# Substitutions in a nanobody against a DNA polymerase beta domain protein

The target, a DNA polymerase beta domain protein region from Fusobacteriaceae: MINLRKINLLRDKLQILYNAERVYVFGSYAWGEPTEDSDLDILVISNKFKELSLGKRIAKATDILFDLDFPVDLVVETSEEFNLSKNTRGSLESYVDSKGVVLHG

The starting nanobody (both chains numbered sequentially): QVQLVESGGGLAKPGGSLRLSCVATGTLSRRNFMGWYRQAPGKDRELVAEIVIGRPALYADSVKGRFTISRDDAKNAVYLQMSDLKSEDTAVYYCNINDFRYPGGRFGVDEYWGQGTRVTVSS

All structures and binding outcomes here are computed predictions, not laboratory measurements.

## Step 1

Q: Would you expect R55H+N96D+F100A+F107V to loosen the nanobody's hold on the target?

A: Yes, the predicted hold loosens, with no reliable pose. In the parent (the best design so far, here the starting nanobody), CDR2's R55 grazes target V75, E77 and L92. In CDR3, N96 hydrogen-bonds to target K56, F100 rests against target G55 and I58, and F107 against target T62 and L65. Shrinking both aromatics may cost packing, but no substitution is isolated.

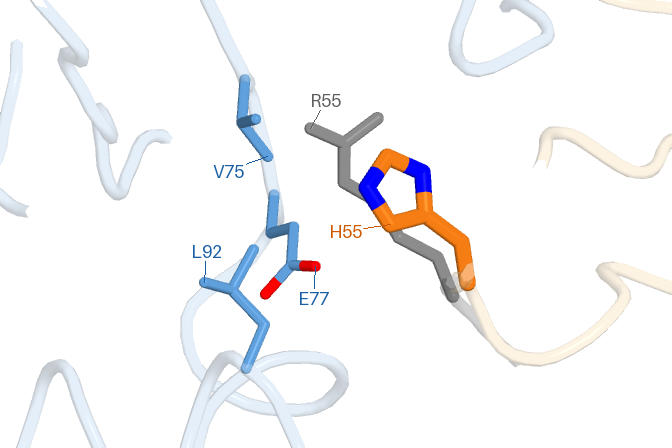
R55H overlaid on the parent's pose near target V75, E77 and L92, with the old side chain gray, the new orange and target residues blue. Throughout, dashed lines are the polar contacts of just the one model drawn; a bond that most other predictions lack is treated as absent in the text.

## Step 2

Q: How does Y102I+F107D affect recognition of the target?

A: Predicted recognition suffers, and the placement is uncertain. CDR3's Y102 lies against target P71 and V72, hydrogen-bonding to the latter's backbone. Isoleucine offers no ring or hydroxyl, while aspartate brings charge toward nonpolar target L65; either could matter.

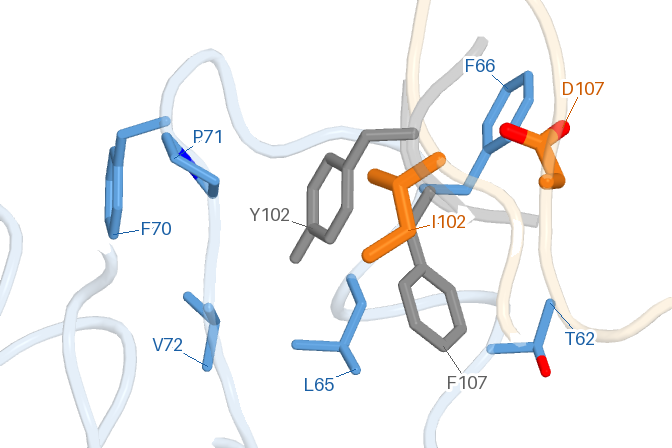
Y102I+F107D overlaid on the parent's pose near target T62, L65, P71 and V72.

## Step 3

Q: Does F33N+R55F+R106N+F107E impair binding?

A: Yes, predicted binding is impaired, without a credible pose. CDR1's F33 covers target L54, G55 and I58, while CDR3's R106 leans on target F66 and hydrogen-bonds to its backbone. Polar replacements for binder F33 and F107 plausibly suit these hydrophobic surfaces poorly.

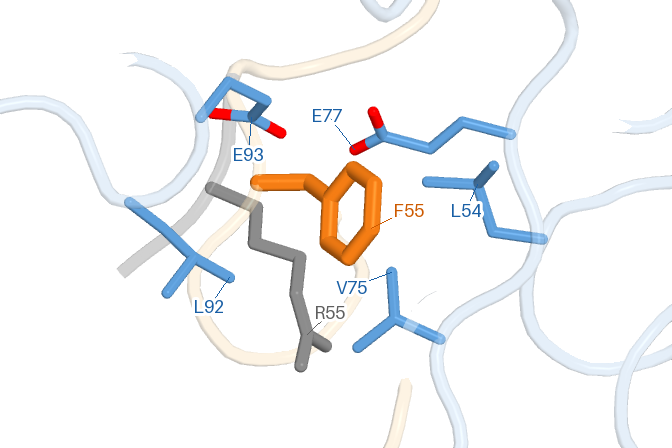
R55F overlaid on the parent's pose near target V75, E77 and L92.

## Step 4

Q: Which way does affinity move with E50F?

A: Downward, by prediction, with no dependable pose. CDR2's E50 nestles against target S53 and L54, hydrogen-bonding to S53 and the backbone of L54 and G55. Phenylalanine's ring cannot accept those bonds, a likely explanation.

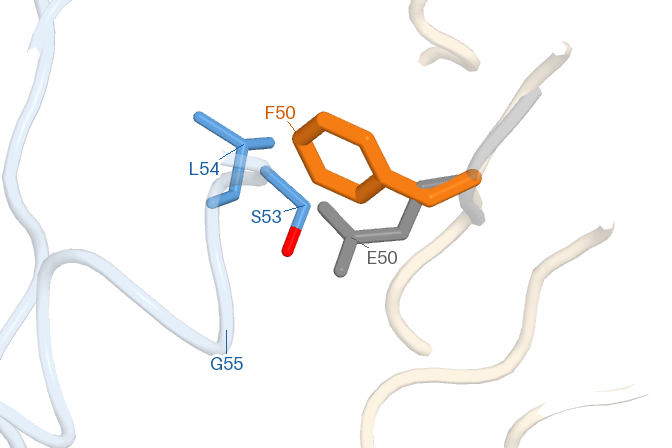
E50F overlaid on the parent's pose near target S53, L54 and G55.

## Step 5

Q: What verdict would you give F107P?

A: Unfavourable; predicted binding falls, and the pose is unreliable. Proline lacks the ring's reach toward target T62 and L65, and may also distort CDR3.

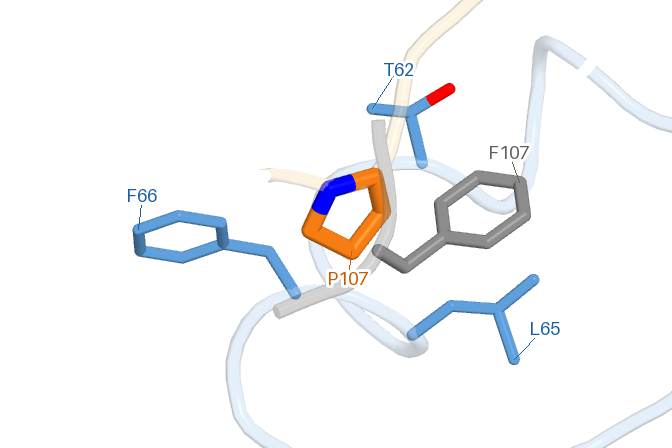
F107P near target T62, L65 and F66.

## Step 6

Q: Would you expect R31K+N96D to loosen the hold?

A: No, the predicted hold tightens, and this becomes the parent. In CDR1, K31 keeps arginine's salt bridge to target D73 but not its packing. Binder D96 turns a hydrogen bond with target K56 into a salt bridge. Binder N98 and W113 also gain contact with K56, and binder V109 with target A59, while binder Y102 leaves target P71. The new charge pair may help, although the substitutions arrive together.

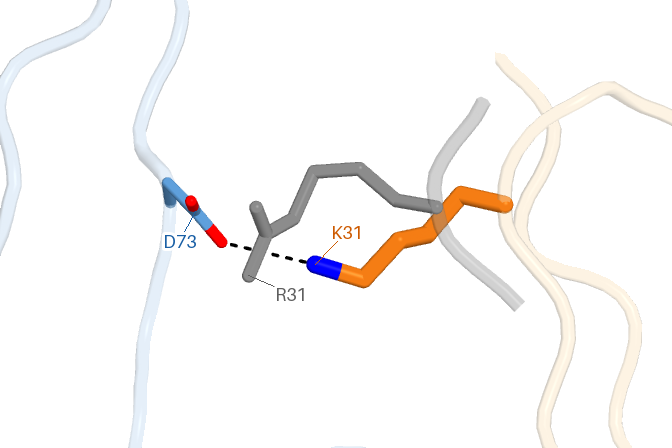
R31K beside target D73.

## Step 7

Q: What does D96E+F107Q+G108L+E111D do to recognition?

A: Predicted recognition suffers badly, leaving no credible pose. CDR3's D96 and E111 both form salt bridges with target K56, and changing their lengths may misalign them. Binder 107 also loses its ring, and binder G108, which has no steady contact, gains bulk.

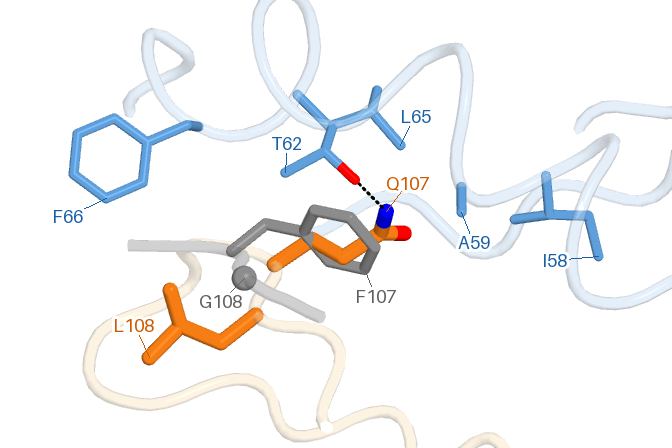
F107Q+G108L near target I58, A59, T62, L65 and F66.

## Step 8

Q: Does F107Y impair binding?

A: Yes, predicted binding drops sharply, and placement becomes uncertain. Tyrosine adds only a hydroxyl, suggesting that the surface at target T62 and L65 is particular about size or polarity.

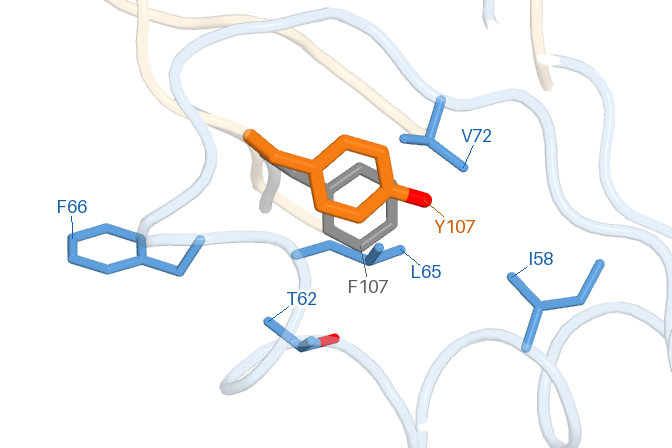
F107Y near target I58, T62, L65 and V72.

## Step 9

Q: Where does affinity go with R106Y?

A: Far downward in the prediction, with no reliable pose. Arginine both touches target F66 and bonds to its backbone; a rigid ring may be unable to reproduce that arrangement.

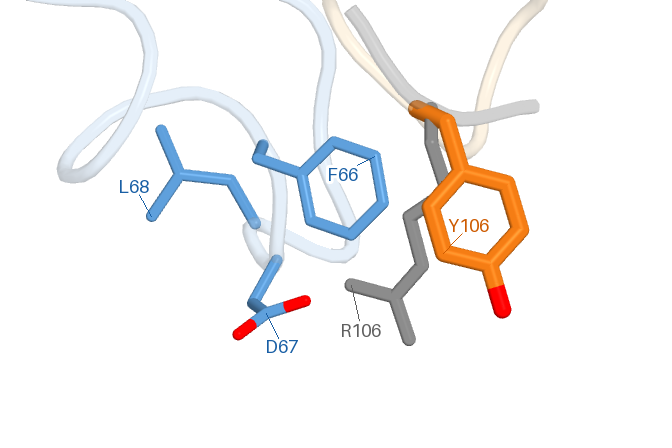
R106Y near target F66, D67 and L68.

## Step 10

Q: What is your verdict on N98Q?

A: Favourable; predicted binding rises, and the substitution joins the parent. CDR3's N98 hydrogen-bonds to target K56, whereas Q98 bonds to its backbone and lies against both G55 and K56. The longer side chain apparently fits better, even though binder V109 and W113 lose their contacts with target A59 and K56.

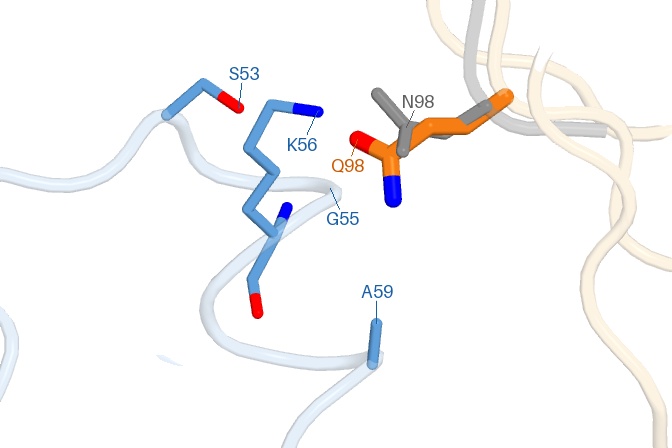
N98Q near target G55, K56 and A59.

## Step 11

Q: Should F33Y+R55K+F100L+F107W loosen the hold?

A: Yes, the predicted hold loosens greatly, without a trustworthy pose. In this parent, binder R55 forms salt bridges with target E77 and E93 and touches L92. Lysine may not span both acids, and three packing phenylalanines change shape too, so the cause is unresolved.

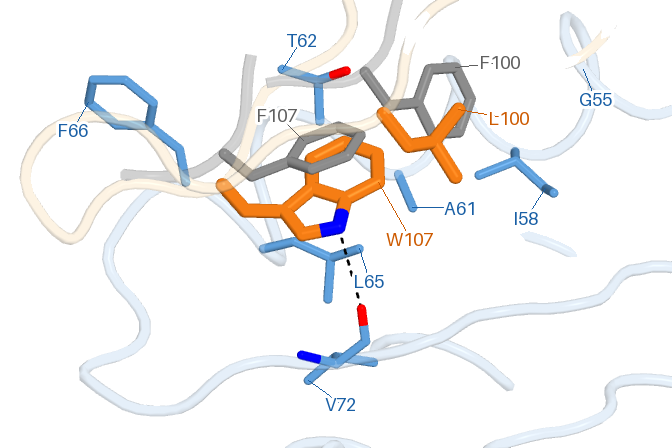
F107W+F100L near target G55, I58, T62 and L65.

## Step 12

Q: How does recognition respond to L58F+D96N+R106S+F107D?

A: Predicted recognition suffers heavily, and no pose is convincing. CDR2's L58, which touches target L54, grows bulkier. Meanwhile, the binder gives up a charge facing target K56, its long side chain at target F66 and its ring at target T62 and L65. Any could contribute.

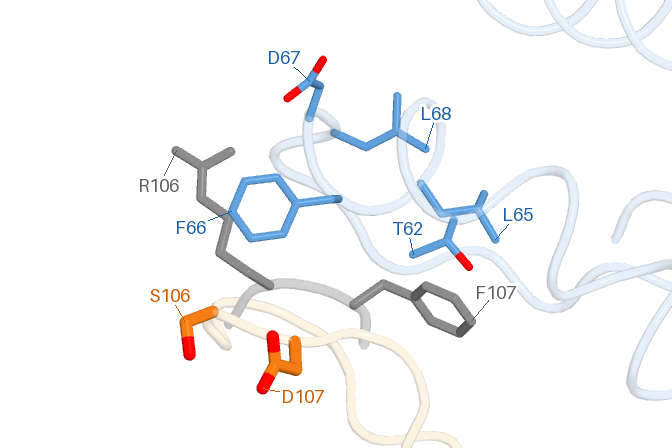
F107D+R106S overlaid on the parent's pose near target T62, L65 and F66.

## Step 13

Q: Does K31R impair binding?

A: Yes, predicted binding is impaired. Arginine keeps the salt bridge to target D73, adds packing there and hydrogen-bonds to the backbone of target L74. These extra contacts do not explain the decline.

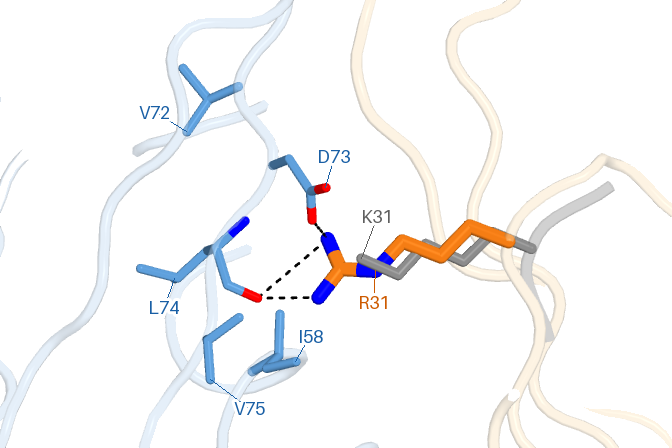
K31R near target D73 and L74.

## Step 14

Q: Which direction does affinity take with F33V+R55H+L58F+F107V?

A: Steeply downward, as modelled, with an unreliable pose. The valines probably cover less of target L54, I58 and L65, and mostly neutral histidine is a poor partner for target E77 and E93. Binder F58's share is unknown.

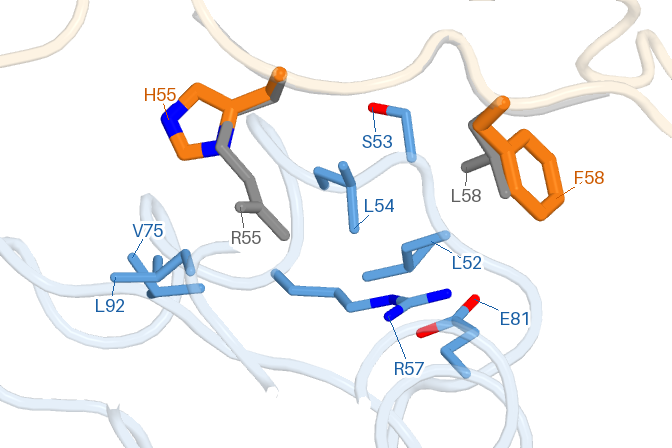
R55H+L58F overlaid on the parent's pose near target L54, V75 and L92.

## Step 15

Q: How would you judge K31R+D96N?

A: Strongly unfavourable; predicted binding plunges, and the pose is uncertain. This reverses step 6 while keeping binder Q98. Losing a salt bridge to target K56 may compound the cost of K31R, though arginine can still pair with target D73 in principle.

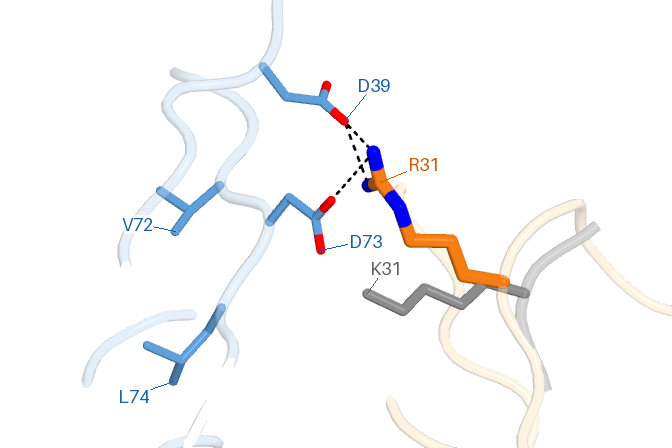
K31R near target V72, D73 and L74.

## Step 16

Q: Would you expect K31Y+E50M+Q98D+R106F to loosen the hold?

A: Yes, the predicted hold is much looser, with no dependable placement. Tyrosine cannot form the salt bridge to target D73, and methionine poorly replaces the hydrogen bonds at target S53 to G55. The binder's contacts with target K56 and F66 are also at stake, so blame cannot be assigned.

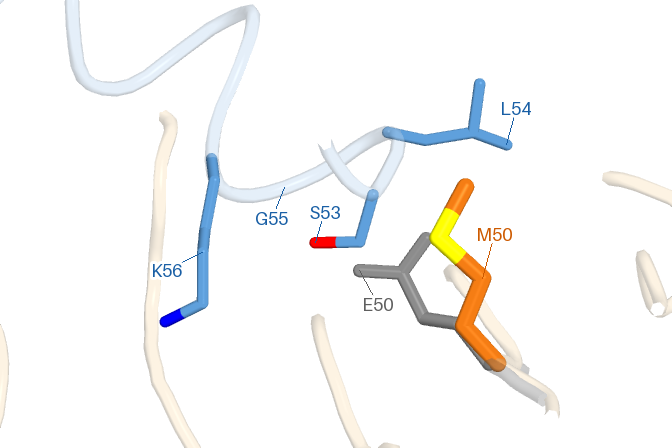
E50M overlaid on the parent's pose near target S53, L54 and G55.

## Step 17

Q: What is the effect of D96N on recognition?

A: Predicted recognition suffers. Asparagine only brushes target K56, where aspartate forms a salt bridge, and binder R106 loses its backbone bond to target F66. The charge evidently helps in this parent.

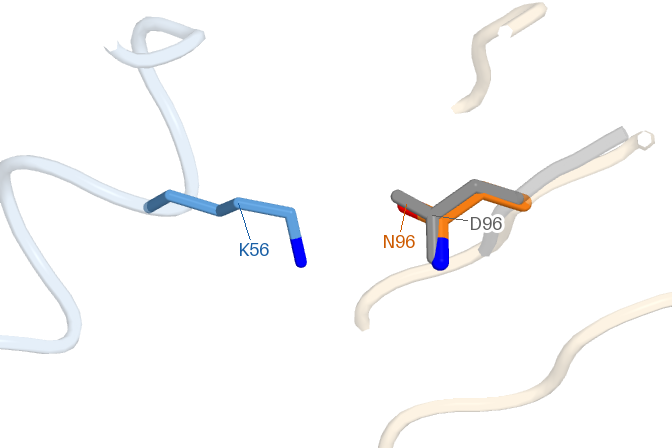
D96N beside target K56.

## Step 18

Q: Does K31R+D96N+Q98L+G104D impair binding?

A: No, predicted binding improves, giving a new parent. Binder R31 keeps the salt bridge to target D73 and adds a backbone bond to L74. Binder N96 only skims target K56, and framework Y37 loses its packing there. Binder L98 lies against target G55 and K56 without glutamine's hydrogen bond, while CDR3 position 104 has no steady contact before or after.

Since K31R+D96N alone does badly in step 15, the difference lies in Q98L, G104D or both. Leucine may suit the nonpolar stem of target K56, but the contacts do not settle this.

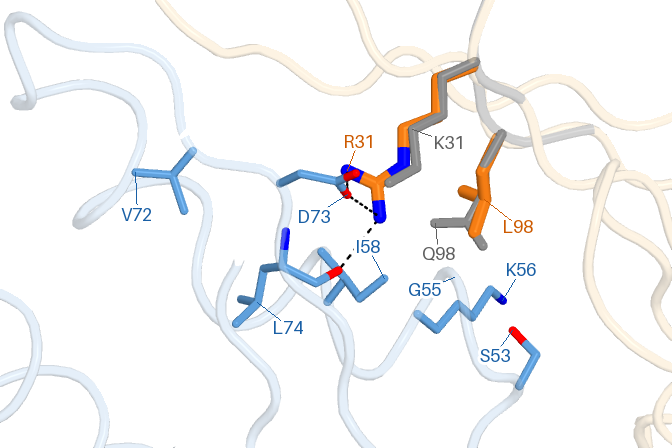
Q98L+K31R near target G55, K56, D73 and L74.

## Step 19

Q: Which way does affinity move with F107P in this parent?

A: Far downward, by prediction. Proline touches target F66 instead of T62 and L65. Binder R106 loses its packing on F66, and binder F100 trades target G55 for A59, suggesting that the ring at 107 also helps position CDR3.

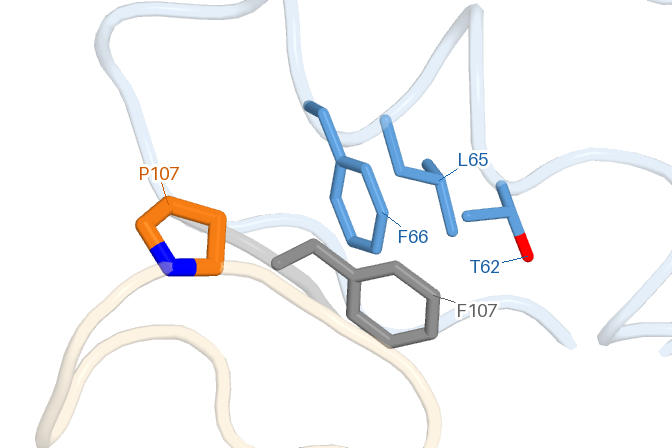
F107P near target T62, L65 and F66.

## What the target wants

The best design comes from step 18. It differs from the start only by N98L+G104D, yet is predicted to bind far better, with moderate confidence in its interface.

Its sequence: QVQLVESGGGLAKPGGSLRLSCVATGTLSRRNFMGWYRQAPGKDRELVAEIVIGRPALYADSVKGRFTISRDDAKNAVYLQMSDLKSEDTAVYYCNILDFRYPDGRFGVDEYWGQGTRVTVSS

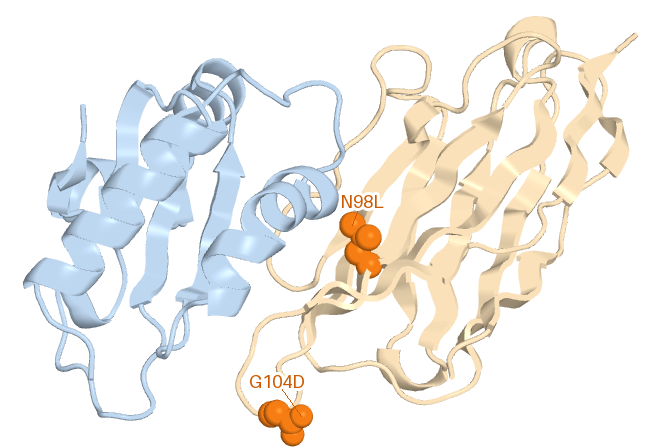
The final complex, with the target pale blue, the binder pale orange and side chains that differ from the start as orange spheres.

The predictions favor hydrophobic cover for the target's helical stretch from L54 to F66, supplied by binder F33, F100 and F107. The evidence is strongest for F107, where even tyrosine is costly; the other two change only in combinations. Binder 98 does well with a longer, uncharged side chain against target G55 and K56: glutamine, or leucine alongside D104.

Around this packing, they favor matched polar partners. Binder E50 hydrogen-bonds to target S53 to G55, beside framework L47, and binder Y102 to the backbone of target V72. Binder R106 rests on target F66. A positive residue at binder 31 meets target D73, binder R55 meets target E77 and E93, and binder E111 meets target K56. Lysine at 31 and aspartate at 96 are preferred alongside Q98, but the best design has neither.

The predictions argue against replacing binder F107, putting aromatic rings at binder 50 or 106, and assuming that more contacts mean a better design.